# Mutating a minibinder against a DUF2249 protein

A lone tryptophan, set on a strand, marked one side of a binding site otherwise built from helices and loops and rich in histidine. The site belonged to the target, a DUF2249 domain-containing protein from Aquabacterium sp.

Target sequence: MSELSTGGLLDVRHLRPHERHAVILASFDALAEGQAIEVVSDHQPVALYHQFASIRRDQFRWESVECGPQVWRVRIQRQDGSFA

Starting minibinder, 93 residues: PLLFAAGEPPEGLMSVARFREIFRAFRALDRAVARGRPLARRDRRIIADFAREPQQRALGDDFISYIVTGLRQSDRQAERMERAFRRIVRESQ

Predicted starting complex, target first:
């Protein structure tokens, strides 16, 4: 679905838990350089960060916009910083 | 802007060592469920300790999503992992 791949707000609280990272990664991969998604979650996205650090190393910026205790918001920006 | 140096988790996130410990336990849960076998006592204890706090229980879904996405697991396997995790949470209270 293209509307989930567009920059902007992506609220995953309504998705089944096992679907969340797939939707987030697909939305991120659809971004143009410099565009960002903002992920809204019901918990601190610890494993999501490590997944990005593992598979999209140097291709994203991570900014915690809201840090609970009820809502976590993270802005994830696509950025090509590696040509090594 | 980033709140930490490259390769380090953002402030307030779990240490890399603790993350690896919990991740390995959830990987073991995935394998145990896929094979229809009980989870090893050591790994069950790690997950039970992790699930003791309410906020940590919510983080369990995050680890499951990582494993499901990273290993391209079926929806059925993912749901079995979720049920097994929730059983451990209930039994840990």

Every structure and binding outcome here was predicted by computation, and none was measured.

In the starting model, the binder's N-terminal loop lay across the target's Gln44, Val46, Tyr49 and Trp62. Binder helix 3 ran past the target's His21, His43 and Ala47, while helix 4 met its Arg16 and His18. Each candidate was made by mutating the parent sequence, meaning the best binder design so far.

## P10F and S65L

Binding was evaluated for P10F with S65L, and the pair was predicted to hurt it badly. Loop residue Pro10 had rested on the target's Tyr49 and Trp62, while Ser65 in helix 3 had hydrogen-bonded to the target backbone at Pro17 and His21. Leucine's side chain cannot make those bonds, but without a reliable model of the complex, the cause stayed uncertain.

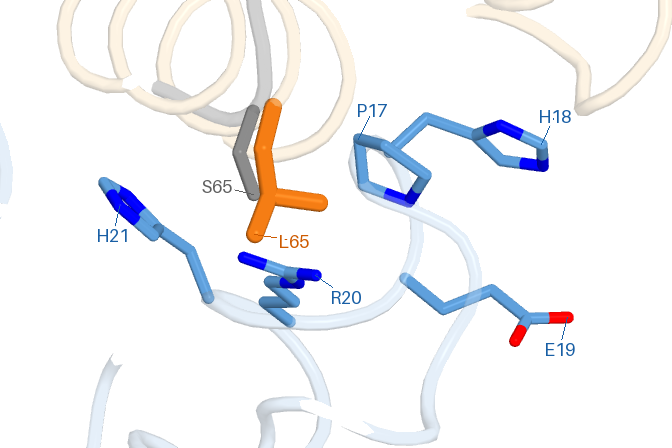
S65L overlaid on the parent's pose near target Pro17 to His21, with the old side chain gray, the new one orange and target residues blue. Each close-up shows one of several predicted models, with close polar atoms joined by dashes; the discussion ignores those that don't recur across predictions.

## P10L and Q55V

Grafting P10L and Q55V onto the parent sequence greatly loosened its predicted grip. Besides replacing the proline, this removed a helix 3 glutamine that had lain against target Trp72. The candidate could not be placed with confidence, and neither mutation could be singled out.

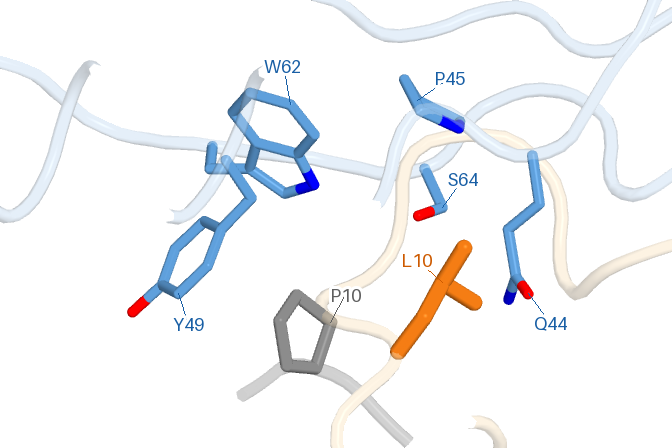
P10L overlaid on the parent's pose near target Tyr49 and Trp62.

## D62V and S65L

Introducing D62V and S65L brought a steep decline in predicted binding. Asp62 in helix 3 had hydrogen-bonded to target His21 and to the target backbone at Val46 and Ala47. No dependable pose emerged, perhaps because hydrophobic side chains at both positions left polar target groups without partners.

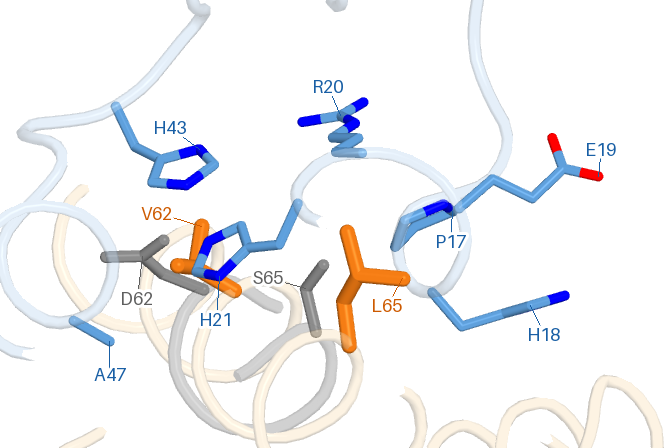
D62V and S65L overlaid on the parent's pose near target His21, His43 and Ala47.

## D62Y and R86N

Predicted engagement of the target waned sharply with D62Y and R86N. Arg86 in helix 4 had made no lasting contact, so replacing the compact aspartate with a bulky ring was the likelier cause. The new pose was too uncertain to confirm this.

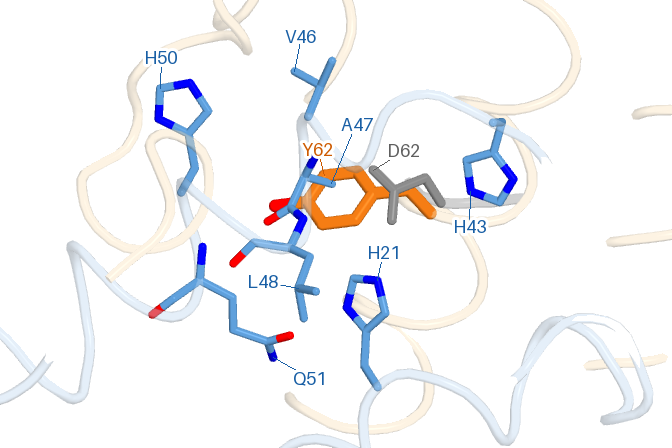
D62Y overlaid on the parent's pose near target His21, His43 and Ala47.

## F19L and E79N

When evaluated together, F19L and E79N hurt predicted binding. Phe19 in helix 1 had covered target Ala47 and His50, and Glu79 in helix 4 had formed a salt bridge with target Arg16. Losing either the ring or the charge could have mattered, though no trustworthy pose was obtained.

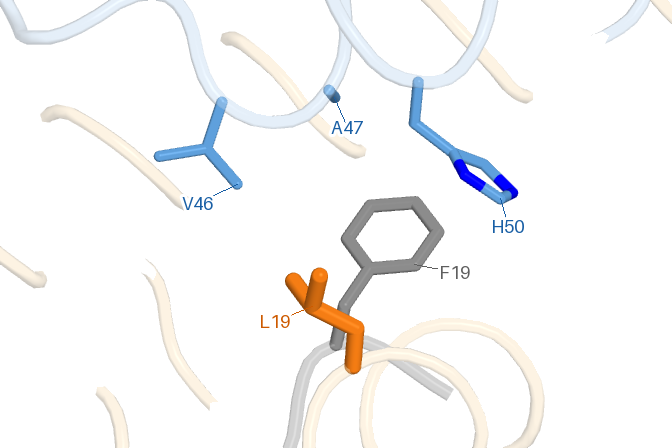
F19L beside target Val46, Ala47 and His50.

## L13F and F63M

Adding L13F and F63M improved the binder's modelled grip, and this candidate became the parent sequence. In the loop, Leu13 had touched target Gln44, Val46 and Tyr49. Phenylalanine kept those neighbours and also reached target Pro45 and Trp62, suggesting that a broad ring filled this largely hydrophobic patch better.

In helix 3, Met63 only grazed target Ala47, against which Phe63 had rested, and binder Asp62 gained a hydrogen bond to target His43. This candidate alone could not divide the credit.

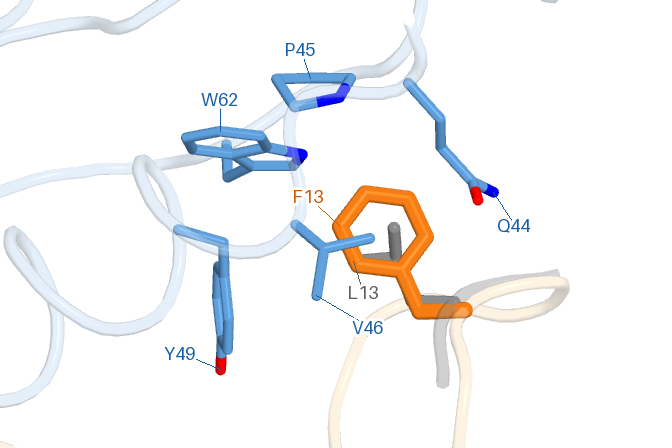
L13F among target Gln44, Pro45, Val46, Tyr49 and Trp62.

## Q56N

Introducing Q56N gave a large improvement in predicted binding, and it was carried forward. Neither glutamine nor the shorter asparagine made sustained contact from this helix 3 position. Nearby, binder Leu59 reached target Ala47, and binder Ser65 gained a hydrogen bond to the backbone of target His18. Binder Asp62, however, lost its bonds to target His21 and Ala47. These mixed changes did not explain so large a gain.

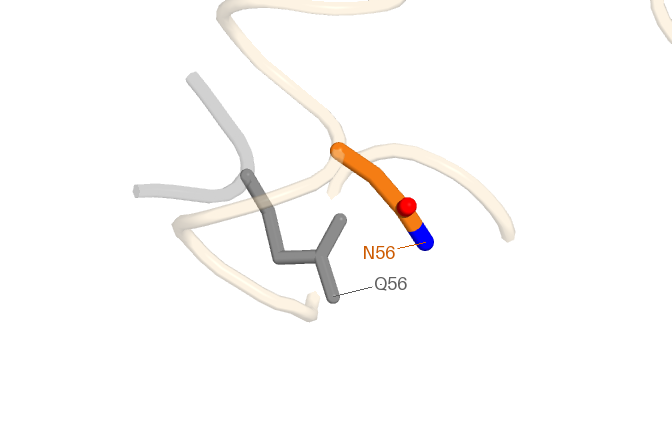
Q56N, with no target residue close enough to draw.

## F13L

Predicted engagement fell steeply with the reversion F13L. Leucine still met target Gln44, Val46 and Tyr49 but no longer reached Pro45 or Trp62. This single mutation showed that Phe13 mattered in the current parent sequence, probably because its ring spanned the whole patch.

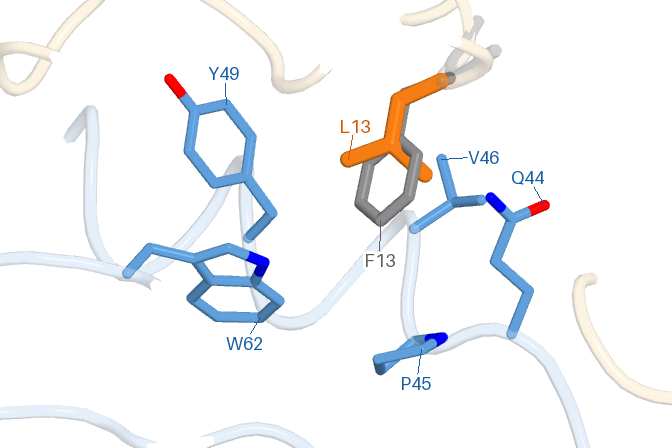
F13L among target Gln44, Pro45, Val46, Tyr49 and Trp62.

## L2M and P9A

Binding was computed for L2M with P9A, which hurt it severely. The backbone of Leu2 had hydrogen-bonded to target Ser54, which Met2 merely brushed. Further along the loop, Pro9 had leaned on target Tyr49, whereas Ala9 only skimmed that residue and target His50. Both attachments thinned, so their effects could not be separated here.

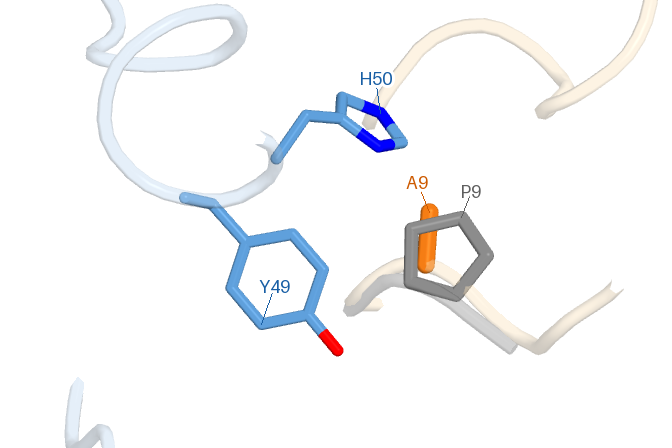
P9A beside target Tyr49 and His50.

## S15Y and V68F

Placing S15Y and V68F on the parent sequence left its predicted grip much looser. Loop residue Ser15 had lightly touched target His50, and tyrosine found no stable partner. In helix 3, Phe68 made fuller contact with target His18 than valine had, and binder Asp75 gained a hydrogen bond to that histidine. The contacts offered no clear reason for the decline.

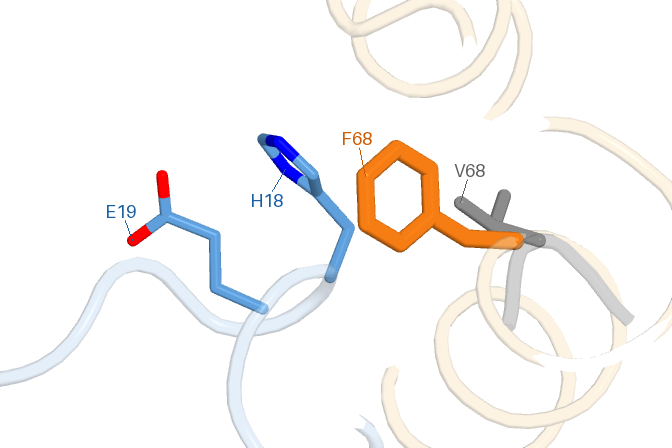
V68F beside target His18 and Glu19.

## F13L and S65D

Introducing F13L with S65D produced a decline in predicted binding. Leu13 again fell short of target Pro45 and Trp62. Ser65 had bonded to the target backbone at Pro17, His18 and His21, whereas Asp65 bonded at Arg20 and His21. The setback was milder than with F13L alone, so aspartate may have compensated in part, perhaps because binder Asp62 regained its bonds to target His21 and Ala47.

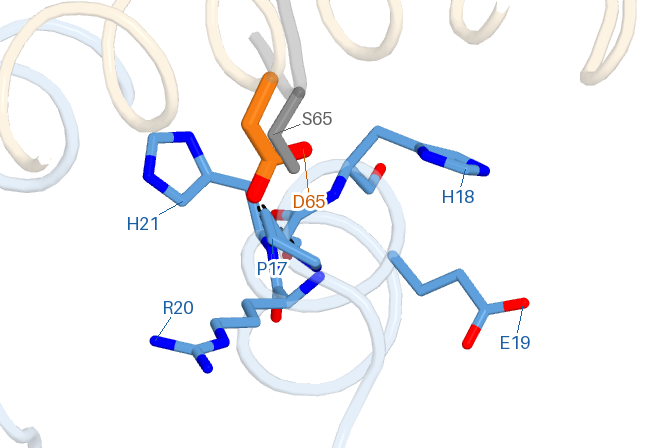
S65D beside target Pro17, His18, Arg20 and His21.

## T69D

Modelled engagement by the T69D candidate waned greatly. Both side chains lay against target His21 and Ala22 from helix 3, but aspartate exchanged a hydrogen bond to the backbone of target Ala22 for one to target Gln51. A plausible reading was that this spot suited threonine's hydroxyl and methyl groups better than a carboxylate, which is costly to withdraw from water.

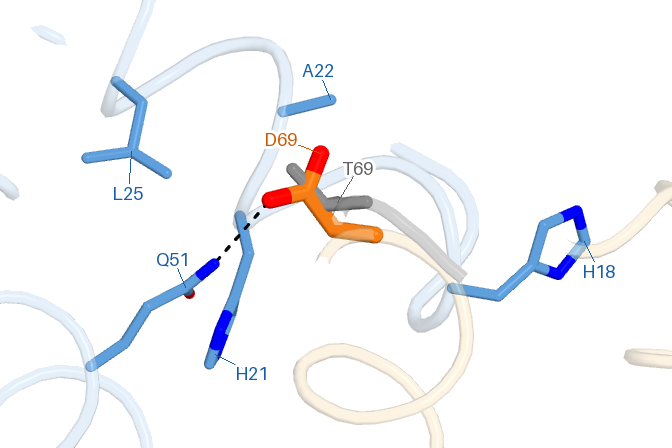
T69D near target His21, Ala22 and Gln51.

## L59A

On evaluation, L59A hurt predicted binding. From helix 3, Leu59 had covered target Val46 and Ala47, whereas alanine made only glancing contact with target His43. A methyl group was probably too small to shield that hydrophobic surface.

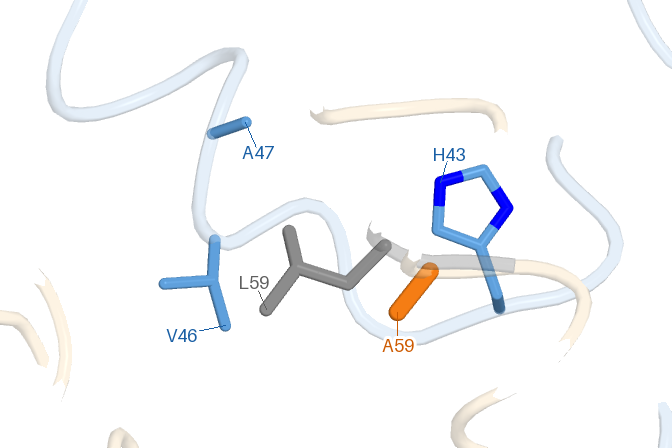
L59A near target His43, Val46 and Ala47.

## F4I and M63T

Grafting F4I and M63T onto the parent sequence loosened its computed grip. Phe4 had just reached target Ser54, while Ile4 settled against target His50. Thr63, like methionine, hardly met target Ala47. In the loop, Pro9 lost target Tyr49 and Phe13 lost target Trp62. That rearrangement may have been the cost, although neither mutation was tested alone.

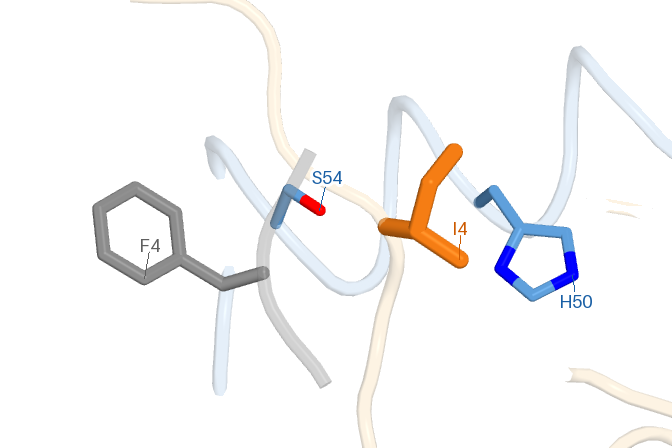
F4I near target His50 and Ser54, with the old binder overlaid on the new pose.

## M14I and D61G

Introducing M14I and D61G led to a large drop in predicted binding. Loop position 14 traded a backbone hydrogen bond to target His50 for contact with target Val46. In helix 3, Asp61 had sat against target Pro17, which glycine scarcely reached. Glycine also tends to destabilize helices, so either the lost contacts or added flexibility could have contributed.

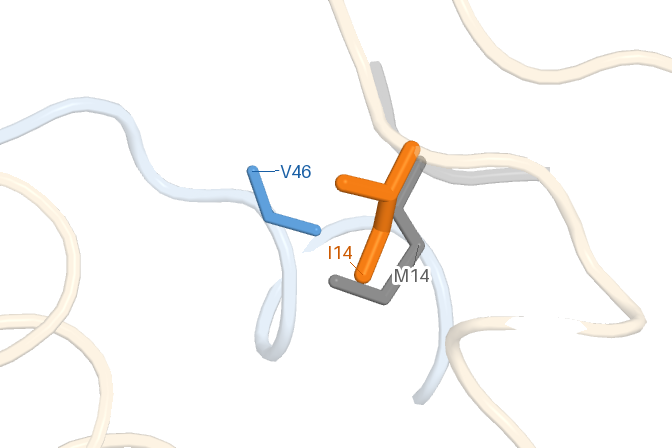
M14I beside target Val46.

## L2Q and Y66H

Predicted engagement weakened greatly with L2Q and Y66H. Gln2 lost the backbone hydrogen bond to target Ser54 and only brushed target Trp62. In helix 3, His66 kept tyrosine's contact with target Gln51, added a backbone hydrogen bond to it and reached target Ala47. Both candidates mutated at Leu2 had now lost the same bond and fared poorly, which suggested a role for it, but each carried a second mutation.

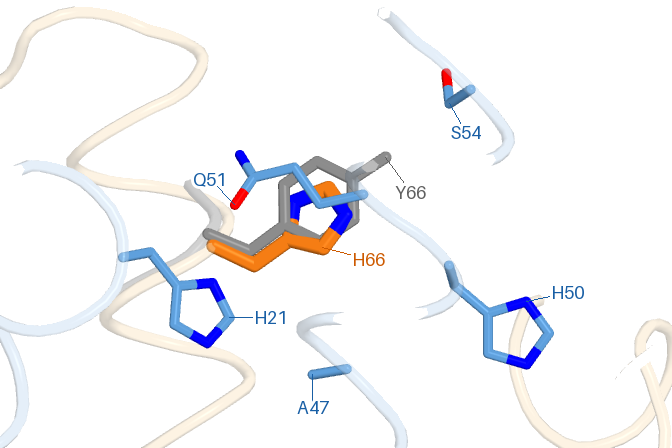
Y66H near target Ala47, His50, Gln51 and Ser54.

## P10F

Binding was modelled for P10F alone, which hurt it. Phenylalanine extended proline's contacts with target Tyr49 and Trp62 to include Gln44, Pro45 and Val46. Meanwhile, binder Phe13 lost target Pro45, Tyr49 and Trp62. The two rings apparently competed for one patch, so that one gained at the other's expense.

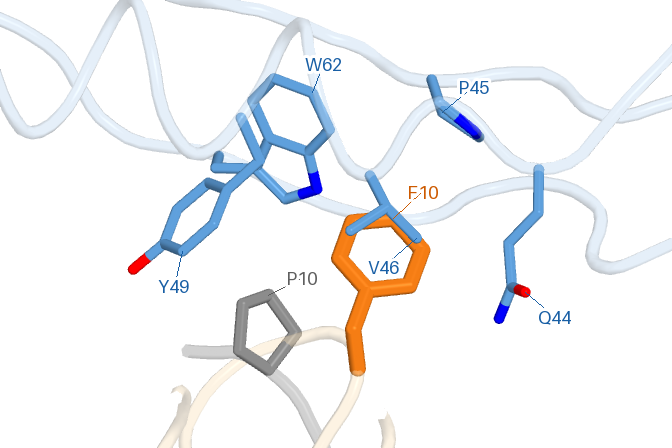
P10F among target Gln44, Pro45, Val46, Tyr49 and Trp62.

## S65D and Y66N

Adding S65D and Y66N greatly loosened the predicted grip. Asp65 again bonded to the target backbone at Arg20 and His21. Asn66 stayed against target Gln51 and added hydrogen bonds there and at target Ala47, while binder Thr69 lost its bond to target Ala22. Since S65D had not deepened the earlier F13L setback, losing the tyrosine ring was the more likely, though unproven, cause.

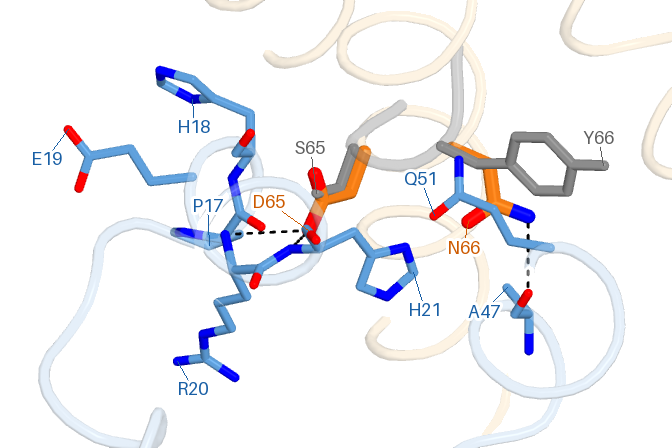
S65D and Y66N near target Arg20, His21, Ala47 and Gln51.

## P9A and L59V

Introducing P9A with L59V yielded an improvement in predicted binding, and both were kept. Ala9 only grazed target Tyr49 and His50, while Val59 retained target Val46 but gave up Ala47. The backbone of binder Gly12 gained a hydrogen bond to target Gln44, but so had several poorer candidates. The contacts therefore did not explain the gain, and neither mutation could claim it alone.

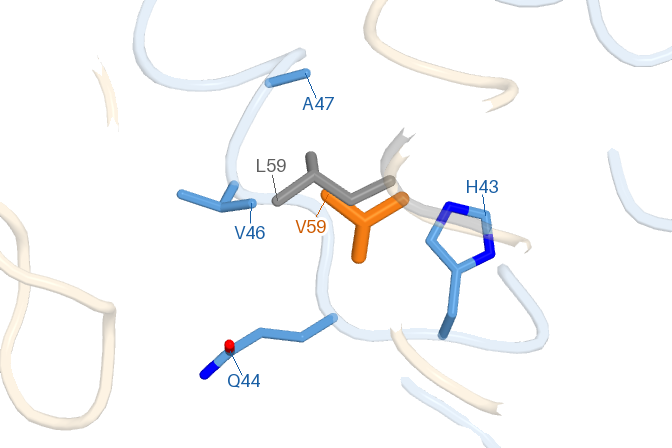
L59V near target His43, Gln44, Val46 and Ala47.

## The design with P9A, L13F, Q56N, L59V and F63M

This last candidate was the best overall. It had a confidently modelled interface and was predicted to bind far better than the starting design.

Final sequence: PLLFAAGEAPEGFMSVARFREIFRAFRALDRAVARGRPLARRDRRIIADFAREPQNRAVGDDMISYIVTGLRQSDRQAERMERAFRRIVRESQ

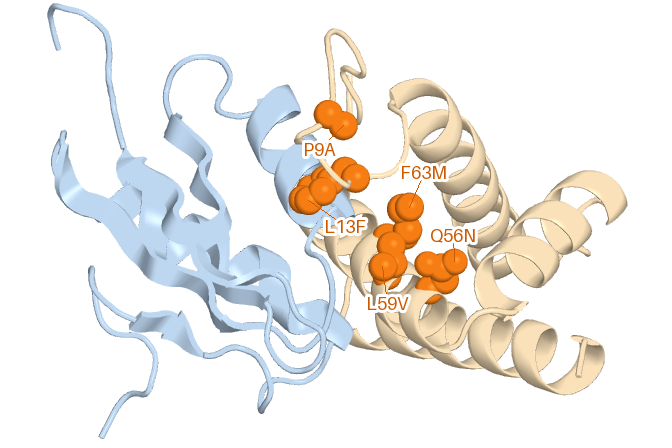
The final complex, with the target pale blue, the binder pale orange and side chains that differ from the start as orange spheres.

## What the predictions favored against this target

The clearest preference was for phenylalanine over leucine at binder position 13, spanning target Gln44, Pro45, Val46, Tyr49 and Trp62. Proline was favored beside it at position 10. Position 59 suited a branched hydrophobic side chain against target Val46, and position 56 favored asparagine over glutamine despite lacking direct contact.

On the polar side, the predictions favored threonine at binder position 69, against target His21 and Ala22. The best design also kept Asp62 bonded to target His43, Ser65 bonded to the target backbone, Phe19 and Tyr66 against target Ala47 and His50, and acidic helix 4 residues facing target Arg16 and His18. Support for these was less direct, coming from paired mutations or from the modelled contacts alone.

The predictions argued against a competing ring at binder position 10, alanine at 59 and aspartate at 69. More tentatively, they disfavored hydrophobic replacements at 62 and 65, smaller side chains at 66 and changes to Leu2. Added contacts were a poor guide on their own, especially when they displaced existing ones.